# Mutating an antibody Fv against ribosomal protein uS17

The target was small ribosomal subunit protein uS17 from Myxococcia.

Target sequence: MTETAENHNEAAQDQGNHLDRHRRRMTGIVVSTKMEKTAVVSVTRVFLHAKYRKYVRRRARYMAHDEAGACAVGDQVVIEECRPLSKHKRWVYKSTLRKKED

Starting heavy chain (HC) and light chain (LC), each numbered sequentially: VH: EVQLVESGGGLVQPGGSLRLSCAASGFTLRTSIIHWVRKAPGKGLEWVARINLQRDLIRYADSVKGRFTISADTSKNTAYLQMNSLRAEDTAVYYCSRVDTTKGLSLKYWGQGTLVTVSS VL: DIQMTQSPSSLSASVGDRVTITCRASQDIFKDLAWYQEKPGKAPKLLIYSADTLQSGVPSRFSGSRSGTDFTLTISSLQPEDFATYYCQQYLGYQGTFGQGTKVEIK

Structure prediction before any mutation:
């Protein structure tokens, strides 16, 4: 079963104070937990190709900090943009929307 | 239904040891994140330790590092808190709790608690 | 490490009153904050997670909000069963730090 996360977050959905106005949230599928305290999350965007009236999918992978190790491969998760936690991590695991098929 | 049952509390002398158990039912411990949290008389809740057995991730509060050890036996679906070199300030009701990752990393499920008294 | 400063430590209120409890985080914790209710002899009960999302089965008179690193639990109309101690907890860091607690007492 393939789970597809929808588009990149839209700006301004999470209106908060100044600290949070530019933080993005995305949903995606965990594709790797090989690195300690890190989950690789694949985010898929779907849009309609105007010329051919066909849906086109684009994927990007993001490294998210997962301090508690809560992610499992196949989970649909929410990640949120943050200041760099290391040279390569700018995202943090927030919650699991849907665990892989039980 | 998800249940957690703590046991093993009791009266112990300072410097002594005690092992608490957290028997889990309605879910698999091996794939869960379990916390120990305590409440001392007249004080607030204090986080003690966390285990993610599947990832070998264990963390302790500074107040208990080197004295307490969290572990689990997946064949018995039971988590443990081994408490050594106990002090009077460790007197508390000890809870085990399970994270529901659909609620972030908040503590959705709690046991009833077990009382540990450290007294001469 | 992340410290949570909760206030007030106690308050007295009557049934029907609006009650507000605050927590301040020592650093940005996003919305990784939960509120718990604790009654004597009973385990803590999760009320709110992600700063403002109400846990299933919790009455709608409870609400949470966030402004930067300041978090608020509000009880819009206090009921007799709401006299209890309330705790915030951050869960961004590896140590899930609790606030000191707020005891809500009658009168």
């Amino acid at each position: 079963m393939t789970e597809t996360a929808e588009n990149h977050n839209e700006a301004a959905q999470d209106q908060g104070n100044h600290l949070d106005r530019h933080r993005r949230r995305m949903t995606g599928i965990v594709v790797s937990t090989k690195m300690e305290k890190t989950a690789v999350v694949s985010v898929t965007r779907v849009f309609l190709h105007a010329k051919y009236r066909k849906y086109v999918r684009r994927r990007a992978r993001y490294m998210a900090h997962d301090e508690a190790g809560a992610c499992a491969v196949g989970d649909q998760v929410v990640i949120e943009e943050c200041r760099p936690l290391s040279k390569h991590k700018r995202w943090v695991y927030k919650s699991t929307l849907r665990k892989k098929e039980d | 239904e998800v249940q957690l049952v703590e046991s093993g509390g009791g009266l112990v002398q300072p410097g002594g040891s005690l092992r608490l158990s957290c028997a889990a039912s309605g879910f698999t411990l091996r794939t869960s994140i379990i916390h120990w949290v305590r409440k001392a008389p007249g004080k607030g809740l204090e986080w003690v330790a966390r285990i993610n057995l599947q990832r070998d991730l264990i963390r302790y509060a500074d107040s208990v590092k080197g004295r307490f050890t969290i572990s689990a036996d997946t064949s018995k679906n039971t988590a443990y808190l081994q408490m050594n070199s106990l002090r009077a300030e460790d007197t508390a009701v000890y809870y085990c709790s399970r994270v529901d990752t659909t609620k972030g990393l908040s503590l959705k499920y709690w046991g009833q608690g077990t009382l540990v008294t450290v007294s001469s | 490490d992340i410290q949570m400063t909760q206030s007030p430590s106690s308050l007295s209120a009557s049934v029907g009153d609006r009650v507000t409890i605050t927590c301040r985080a020592s650093q940005d914790i996003f919305k990784d904050l939960a509120w718990y209710q604790e009654k004597p002899g009973k385990a803590p009960k999760l009320l709110i997670y992600s700063a403002d999302t109400l846990q299933s089965g919790v009455p709608s008179r409870f609400s949470g909000s966030r402004s930067g690193t300041d978090f608020t639990l509000t009880i819009s109309s206090l009921q007799p069963e709401d006299f209890a101690t309330y705790y915030c907890q951050q869960y961004l860091g590896y140590q899930g730090t609790f606030g000191q607690g707020t005891k809500v007492e009658i009168k």

All structures, and every mutation's effect on binding, were computed rather than measured.

## 1. HC Arg55Tyr

HC Arg55Tyr sharply reduced predicted binding. In the starting design, this CDR-H2 arginine lay against target Gly69 and hydrogen-bonded to the backbone of target Cys71. The mutant could not be placed reliably on the target, perhaps because a rigid ring cannot reach the backbone as arginine does.

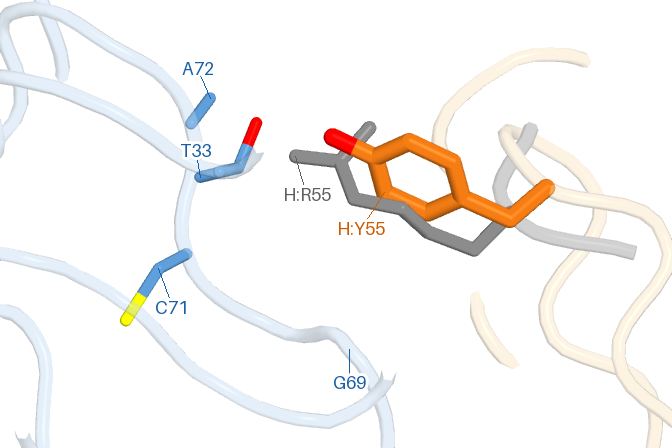
HC Arg55Tyr overlaid on the earlier pose, with the old side chain gray, the new one orange, and target Thr33, Gly69, Cys71 and Ala72 blue. The close-ups each come from a single predicted structure, whose polar contacts are dashed; the text follows the consensus of the predictions, so the two can differ.

## 2. HC Arg50Leu

The predicted effect of HC Arg50Leu was strongly negative. The arginine, also in CDR-H2, had rested against target Ala68, and the mutant's binding position was uncertain. Leucine ordinarily suits an alanine neighbour, so arginine's length or polar tip probably mattered.

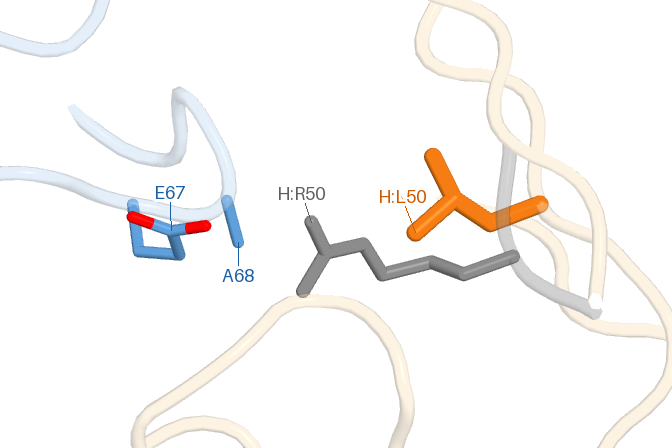
HC Arg50Leu with target Glu67 and Ala68.

## 3. LC Asp28Arg

LC Asp28Arg underperformed the starting design in silico. The CDR-L1 aspartate had formed a salt bridge with target Arg23 while sitting near the like-charged target Asp20. Reversing the charge may have cost more at the bridge than it gained nearby, although no dependable arrangement emerged to show this.

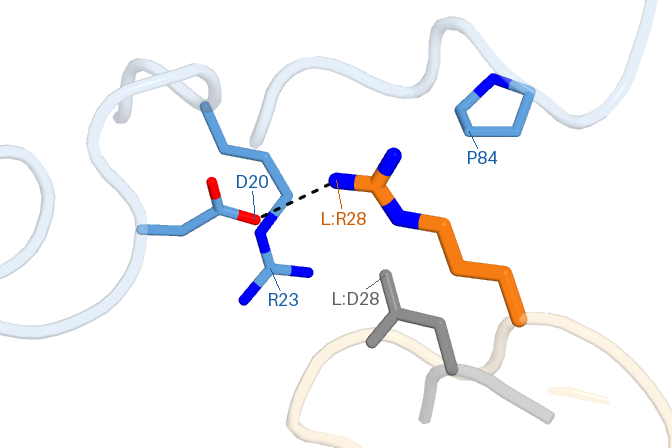
LC Asp28Arg with target Asp20, Arg23 and Pro84.

## 4. LC Asp28Glu

With LC Asp28Glu, predicted binding was reduced. Glutamate kept the charge that had paired with target Arg23, yet the mutant's placement was uncertain. Charge alone therefore seemed insufficient, and aspartate's short reach may have fitted better than either longer replacement.

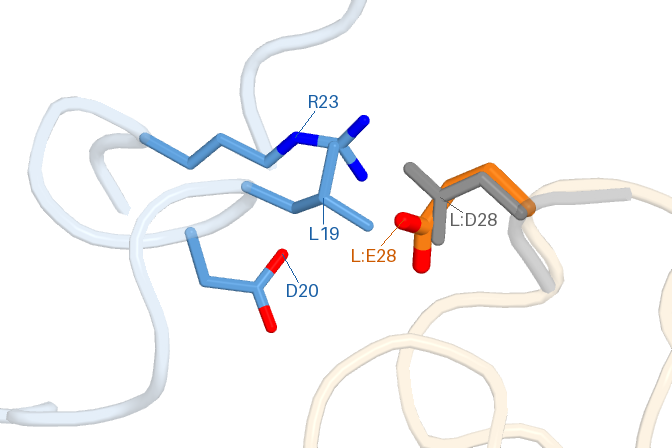
LC Asp28Glu overlaid on the earlier pose, with target Leu19, Asp20 and Arg23.

## 5. HC Arg59Lys and LC Leu92Ile

The modelled interface deteriorated severely with HC Arg59Lys and LC Leu92Ile. HC Arg59, in CDR-H2, had formed a salt bridge with target Glu67 near the like-charged target Lys37. LC Leu92, in CDR-L3, had only grazed target Val92 and Lys94. Both mutations were conservative, but together they left no trustworthy complex, and neither could be blamed individually.

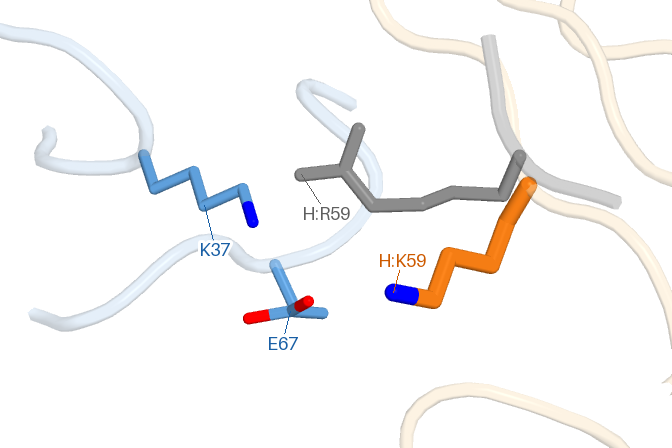
HC Arg59Lys with target Lys37 and Glu67.

## 6. LC Lys31Asp and LC Gly93Ser

LC Lys31Asp and LC Gly93Ser together greatly improved predicted binding, and this mutant became the working design. In CDR-L1, the lysine had merely brushed target Arg25, whereas aspartate formed a salt bridge with target Lys94, despite lying near target Glu80. In CDR-L3, the glycine had lacked a lasting contact, and serine lightly touched target Glu67 and Ala68.

The binder also shifted. HC Arg30 gained a salt bridge with target Glu101, and HC Thr31 met that residue and hydrogen-bonded to target Asp102, while HC Ile33, Arg50 and Asn52 lost contacts with target Ala68. An acid plausibly suited this largely basic patch better than lysine, but the two mutations were never tested apart.

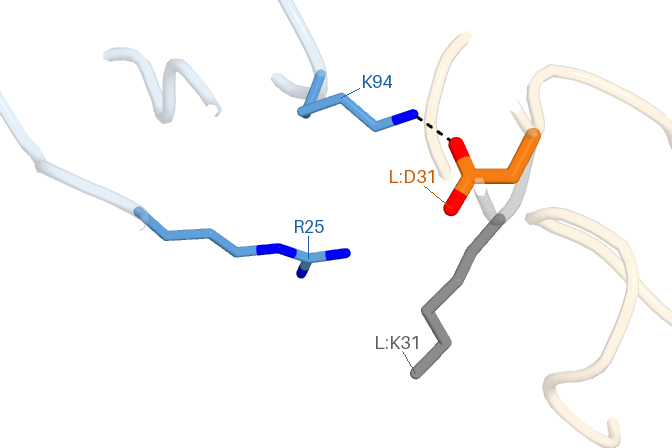
LC Lys31Asp with target Arg25 and Lys94.

## 7. LC Phe30Leu

LC Phe30Leu underperformed the working design in silico. The CDR-L1 phenylalanine had covered target Cys82, Leu85 and Val92, and the smaller leucine no longer reached target Leu85. The binder moved, regaining HC contacts with target Ala68 but losing those with target Glu101 and Asp102. The broad ring may have helped hold the overall orientation.

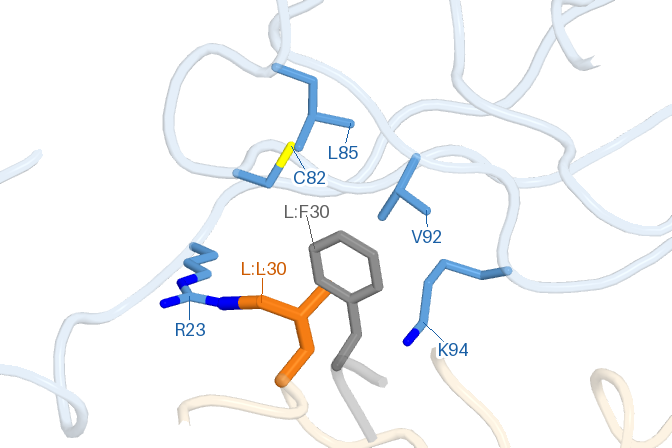
LC Phe30Leu with target Arg23, Cys82, Leu85, Val92 and Lys94.

## 8. HC Thr31Glu and HC Arg55Lys

Combining HC Thr31Glu with HC Arg55Lys had a strongly negative predicted effect. In CDR-H1, glutamate lost threonine's contacts with target Glu101 and Asp102, plausibly through charge repulsion. Lysine kept arginine's hydrogen bonds to the backbone of target Gly69 and Cys71, but leaned on target Gly69 instead of Thr33, Cys71 and Ala72. The binder shifted, and HC Arg30 lost its salt bridge. Either mutation, or both, could have been responsible.

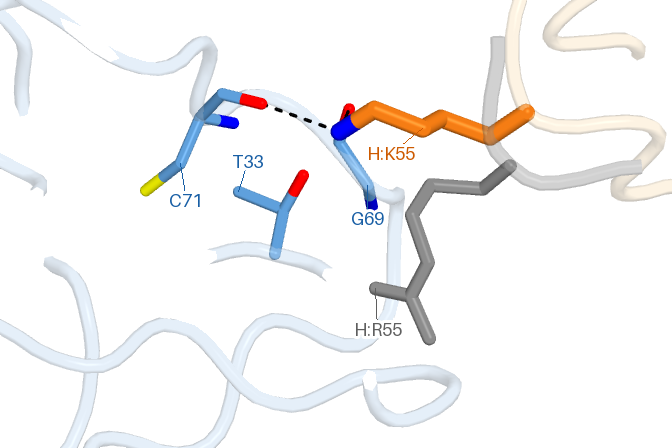
HC Arg55Lys with target Thr33, Gly69 and Cys71, the old binder overlaid on the new pose.

## 9. HC Gly104Leu

Predicted binding was greatly reduced by HC Gly104Leu. This CDR-H3 glycine had skimmed target Lys94 and Ser95, and the mutant had no well-defined position on the target. Leucine may have crowded that strand or prevented a loop shape that needed glycine's flexibility.

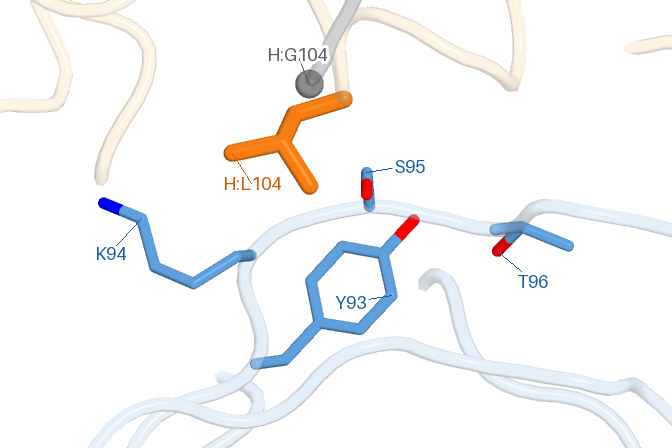
HC Gly104Leu overlaid on the earlier pose, with target Tyr93, Lys94, Ser95 and Thr96.

## 10. HC Thr28Tyr

HC Thr28Tyr left predicted binding essentially unchanged and was not kept. The CDR-H1 threonine had only marginal contact with target Asp102, and tyrosine found no stable partner. The salt bridge between HC Arg30 and target Glu101 disappeared, suggesting that it contributed little.

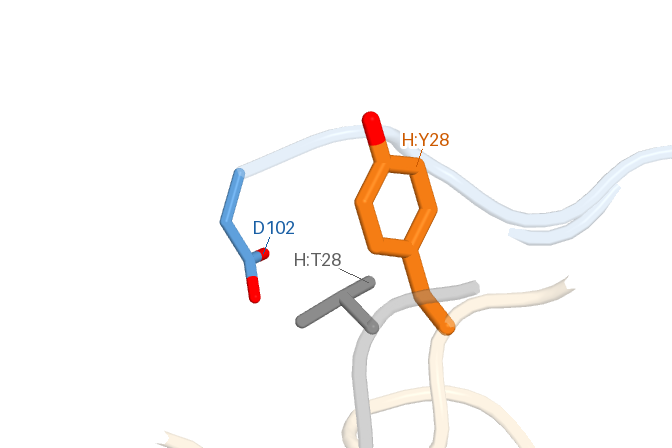
HC Thr28Tyr with target Asp102.

## 11. HC Leu105Ile

With HC Leu105Ile, the modelled interface deteriorated badly. The CDR-H3 leucine had nestled against target Ala70 and Tyr93, which isoleucine scarcely reached. HC Thr101 also lost packing and a hydrogen bond with target Thr96, although LC Ser93 gained contact with target Glu67. Isoleucine is the same size but branches closer to the backbone, so shape was the likely cause.

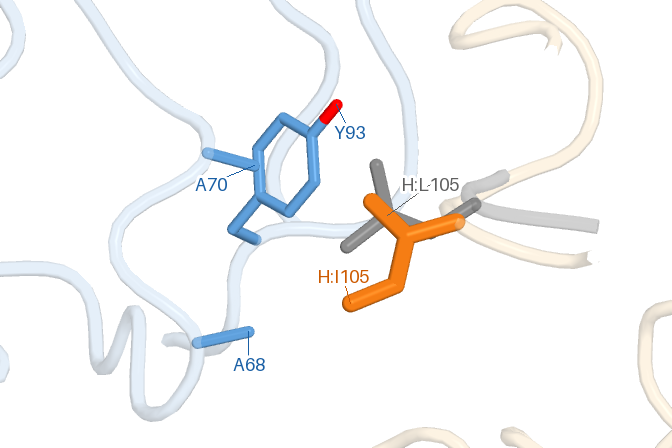
HC Leu105Ile with target Ala68, Ala70 and Tyr93.

## 12. HC Leu57Val and HC Thr101Ala

HC Leu57Val with HC Thr101Ala reduced predicted binding. In CDR-H2, valine lost leucine's contact with target Gly69. In CDR-H3, alanine kept the main-chain hydrogen bond with target Thr96 but lost threonine's side-chain hydrogen bond and packing there. HC Thr102 also let go of target Thr96, and HC Arg55 of target Thr33, while LC Asp31 gained a salt bridge with target Arg23. Trimming both side chains apparently loosened the fit, though their separate costs remained unknown.

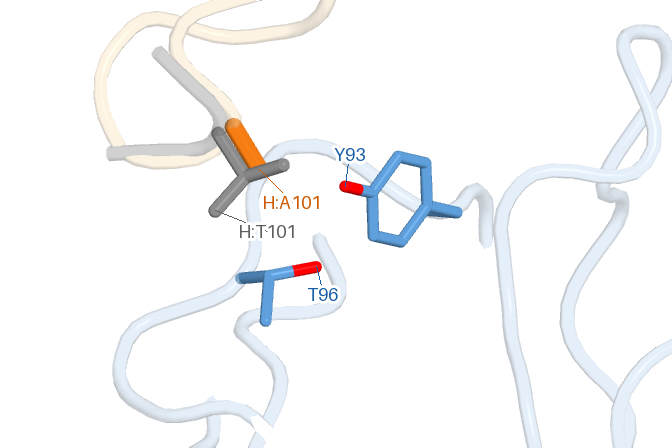
HC Thr101Ala with target Tyr93 and Thr96.

## 13. LC Leu92Trp

LC Leu92Trp outperformed the working design in silico and was carried forward. Leucine had lain against target Glu67, with a main-chain hydrogen bond to target Ala68. Tryptophan gave up that bond but spread across target His65, Glu67 and Val92. Its broad ring presumably buried enough surface to outweigh both this loss and that of the hydrogen bond from HC Thr31 to target Asp102.

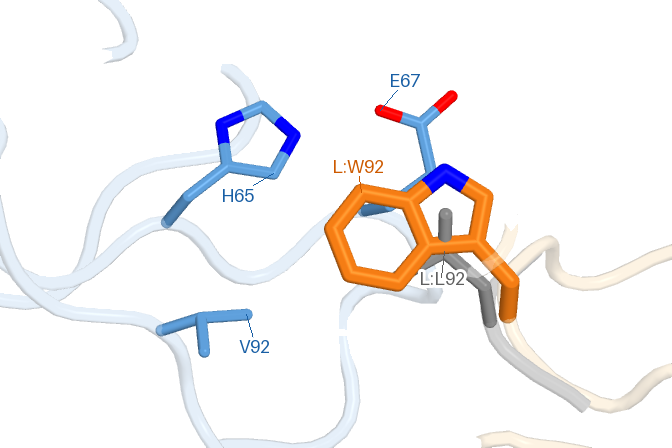
LC Leu92Trp with target His65, Glu67 and Val92.

## 14. LC Trp92Ile

The predicted effect of LC Trp92Ile was negative. Isoleucine restored the main-chain bond with target Ala68, and HC Thr31 regained target Asp102, but the packing across target His65, Glu67 and Val92 vanished. This supported the inference that the ring's coverage was worth more than those hydrogen bonds.

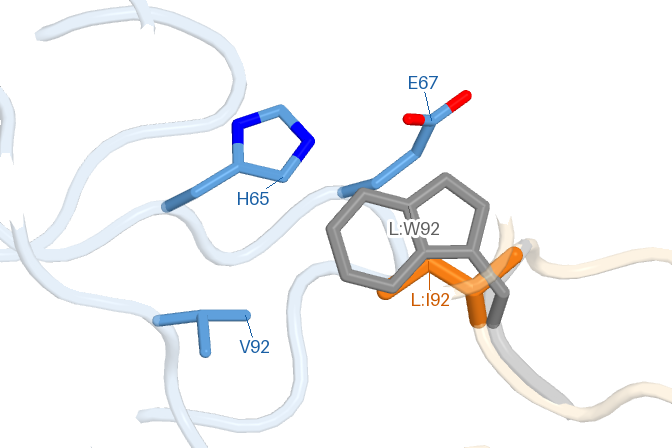
LC Trp92Ile with target His65, Glu67 and Val92.

## 15. HC Thr101Leu and LC Trp92Leu

The mutant carrying HC Thr101Leu and LC Trp92Leu underperformed in silico. HC Leu101 kept the main-chain bond with target Thr96 and touched target Thr96 and Lys99, but lacked threonine's hydrogen-bonding hydroxyl. LC Leu92 reached only target Glu67. Since leucine had already trailed tryptophan there, the reversion could explain the result, leaving the effect of HC Thr101Leu unresolved.

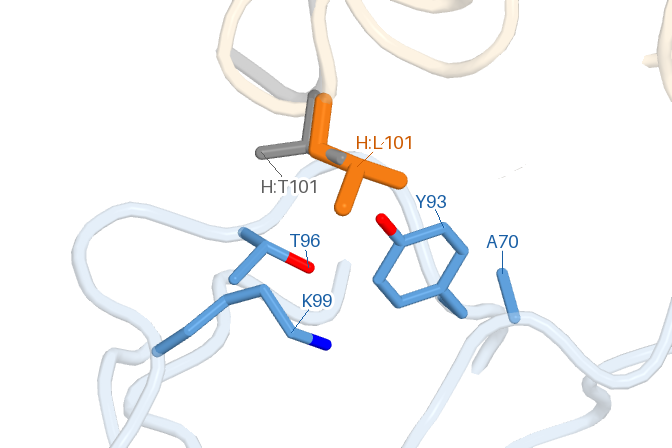
HC Thr101Leu with target Ala70, Tyr93, Thr96 and Lys99.

## The final design and what the target favors

The best design was mutant 13, carrying LC Lys31Asp, Leu92Trp and Gly93Ser. It far outperformed the start in silico, and its interface was predicted with confidence.

Final sequences: VH: EVQLVESGGGLVQPGGSLRLSCAASGFTLRTSIIHWVRKAPGKGLEWVARINLQRDLIRYADSVKGRFTISADTSKNTAYLQMNSLRAEDTAVYYCSRVDTTKGLSLKYWGQGTLVTVSS VL: DIQMTQSPSSLSASVGDRVTITCRASQDIFDDLAWYQEKPGKAPKLLIYSADTLQSGVPSRFSGSRSGTDFTLTISSLQPEDFATYYCQQYWSYQGTFGQGTKVEIK

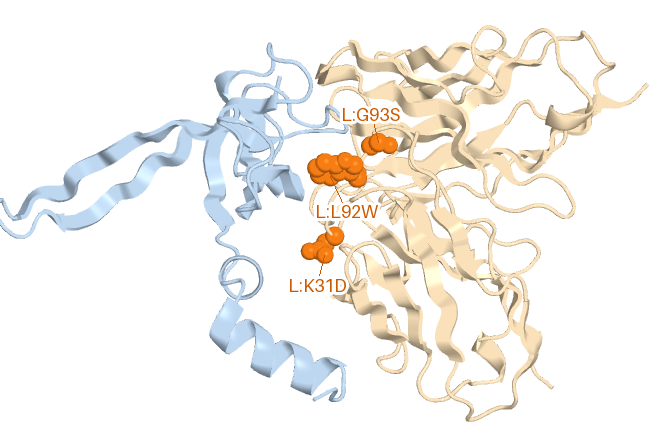
The final complex, with the target pale blue, the binder pale orange, and side chains that differ from the start as orange spheres.

On the HC, the predictions favored hydrogen-bond donors facing the target's loop backbone at Ala68, Gly69 and Cys71. HC Arg50, Asn52 and Arg55 filled that role, with the last also forming a salt bridge to target Asp66. Along the target's strand, they favored HC Thr101 paired with target Thr96, glycine at HC 104, and HC Leu105 against target Tyr93 and nearby Ala70.

On the LC, they favored aromatic rings and short acids. In the final model, LC Phe30 met target Leu85, and LC Trp92 covered target His65, Glu67 and Val92. LC Asp28, Asp31 and Asp32 paired with target Arg83, Arg23 and Lys94, respectively, and LC Ser93 was favored only as tested, alongside LC Asp31.

The predictions argued against bulk at HC 104, hydrophobic replacements for HC Arg50 or Arg55, and smaller aliphatic side chains in place of the two LC rings. Even conservative swaps at LC Asp28 and HC Leu105 reduced predicted binding, so side-chain length and branching appeared to matter as well as chemical class.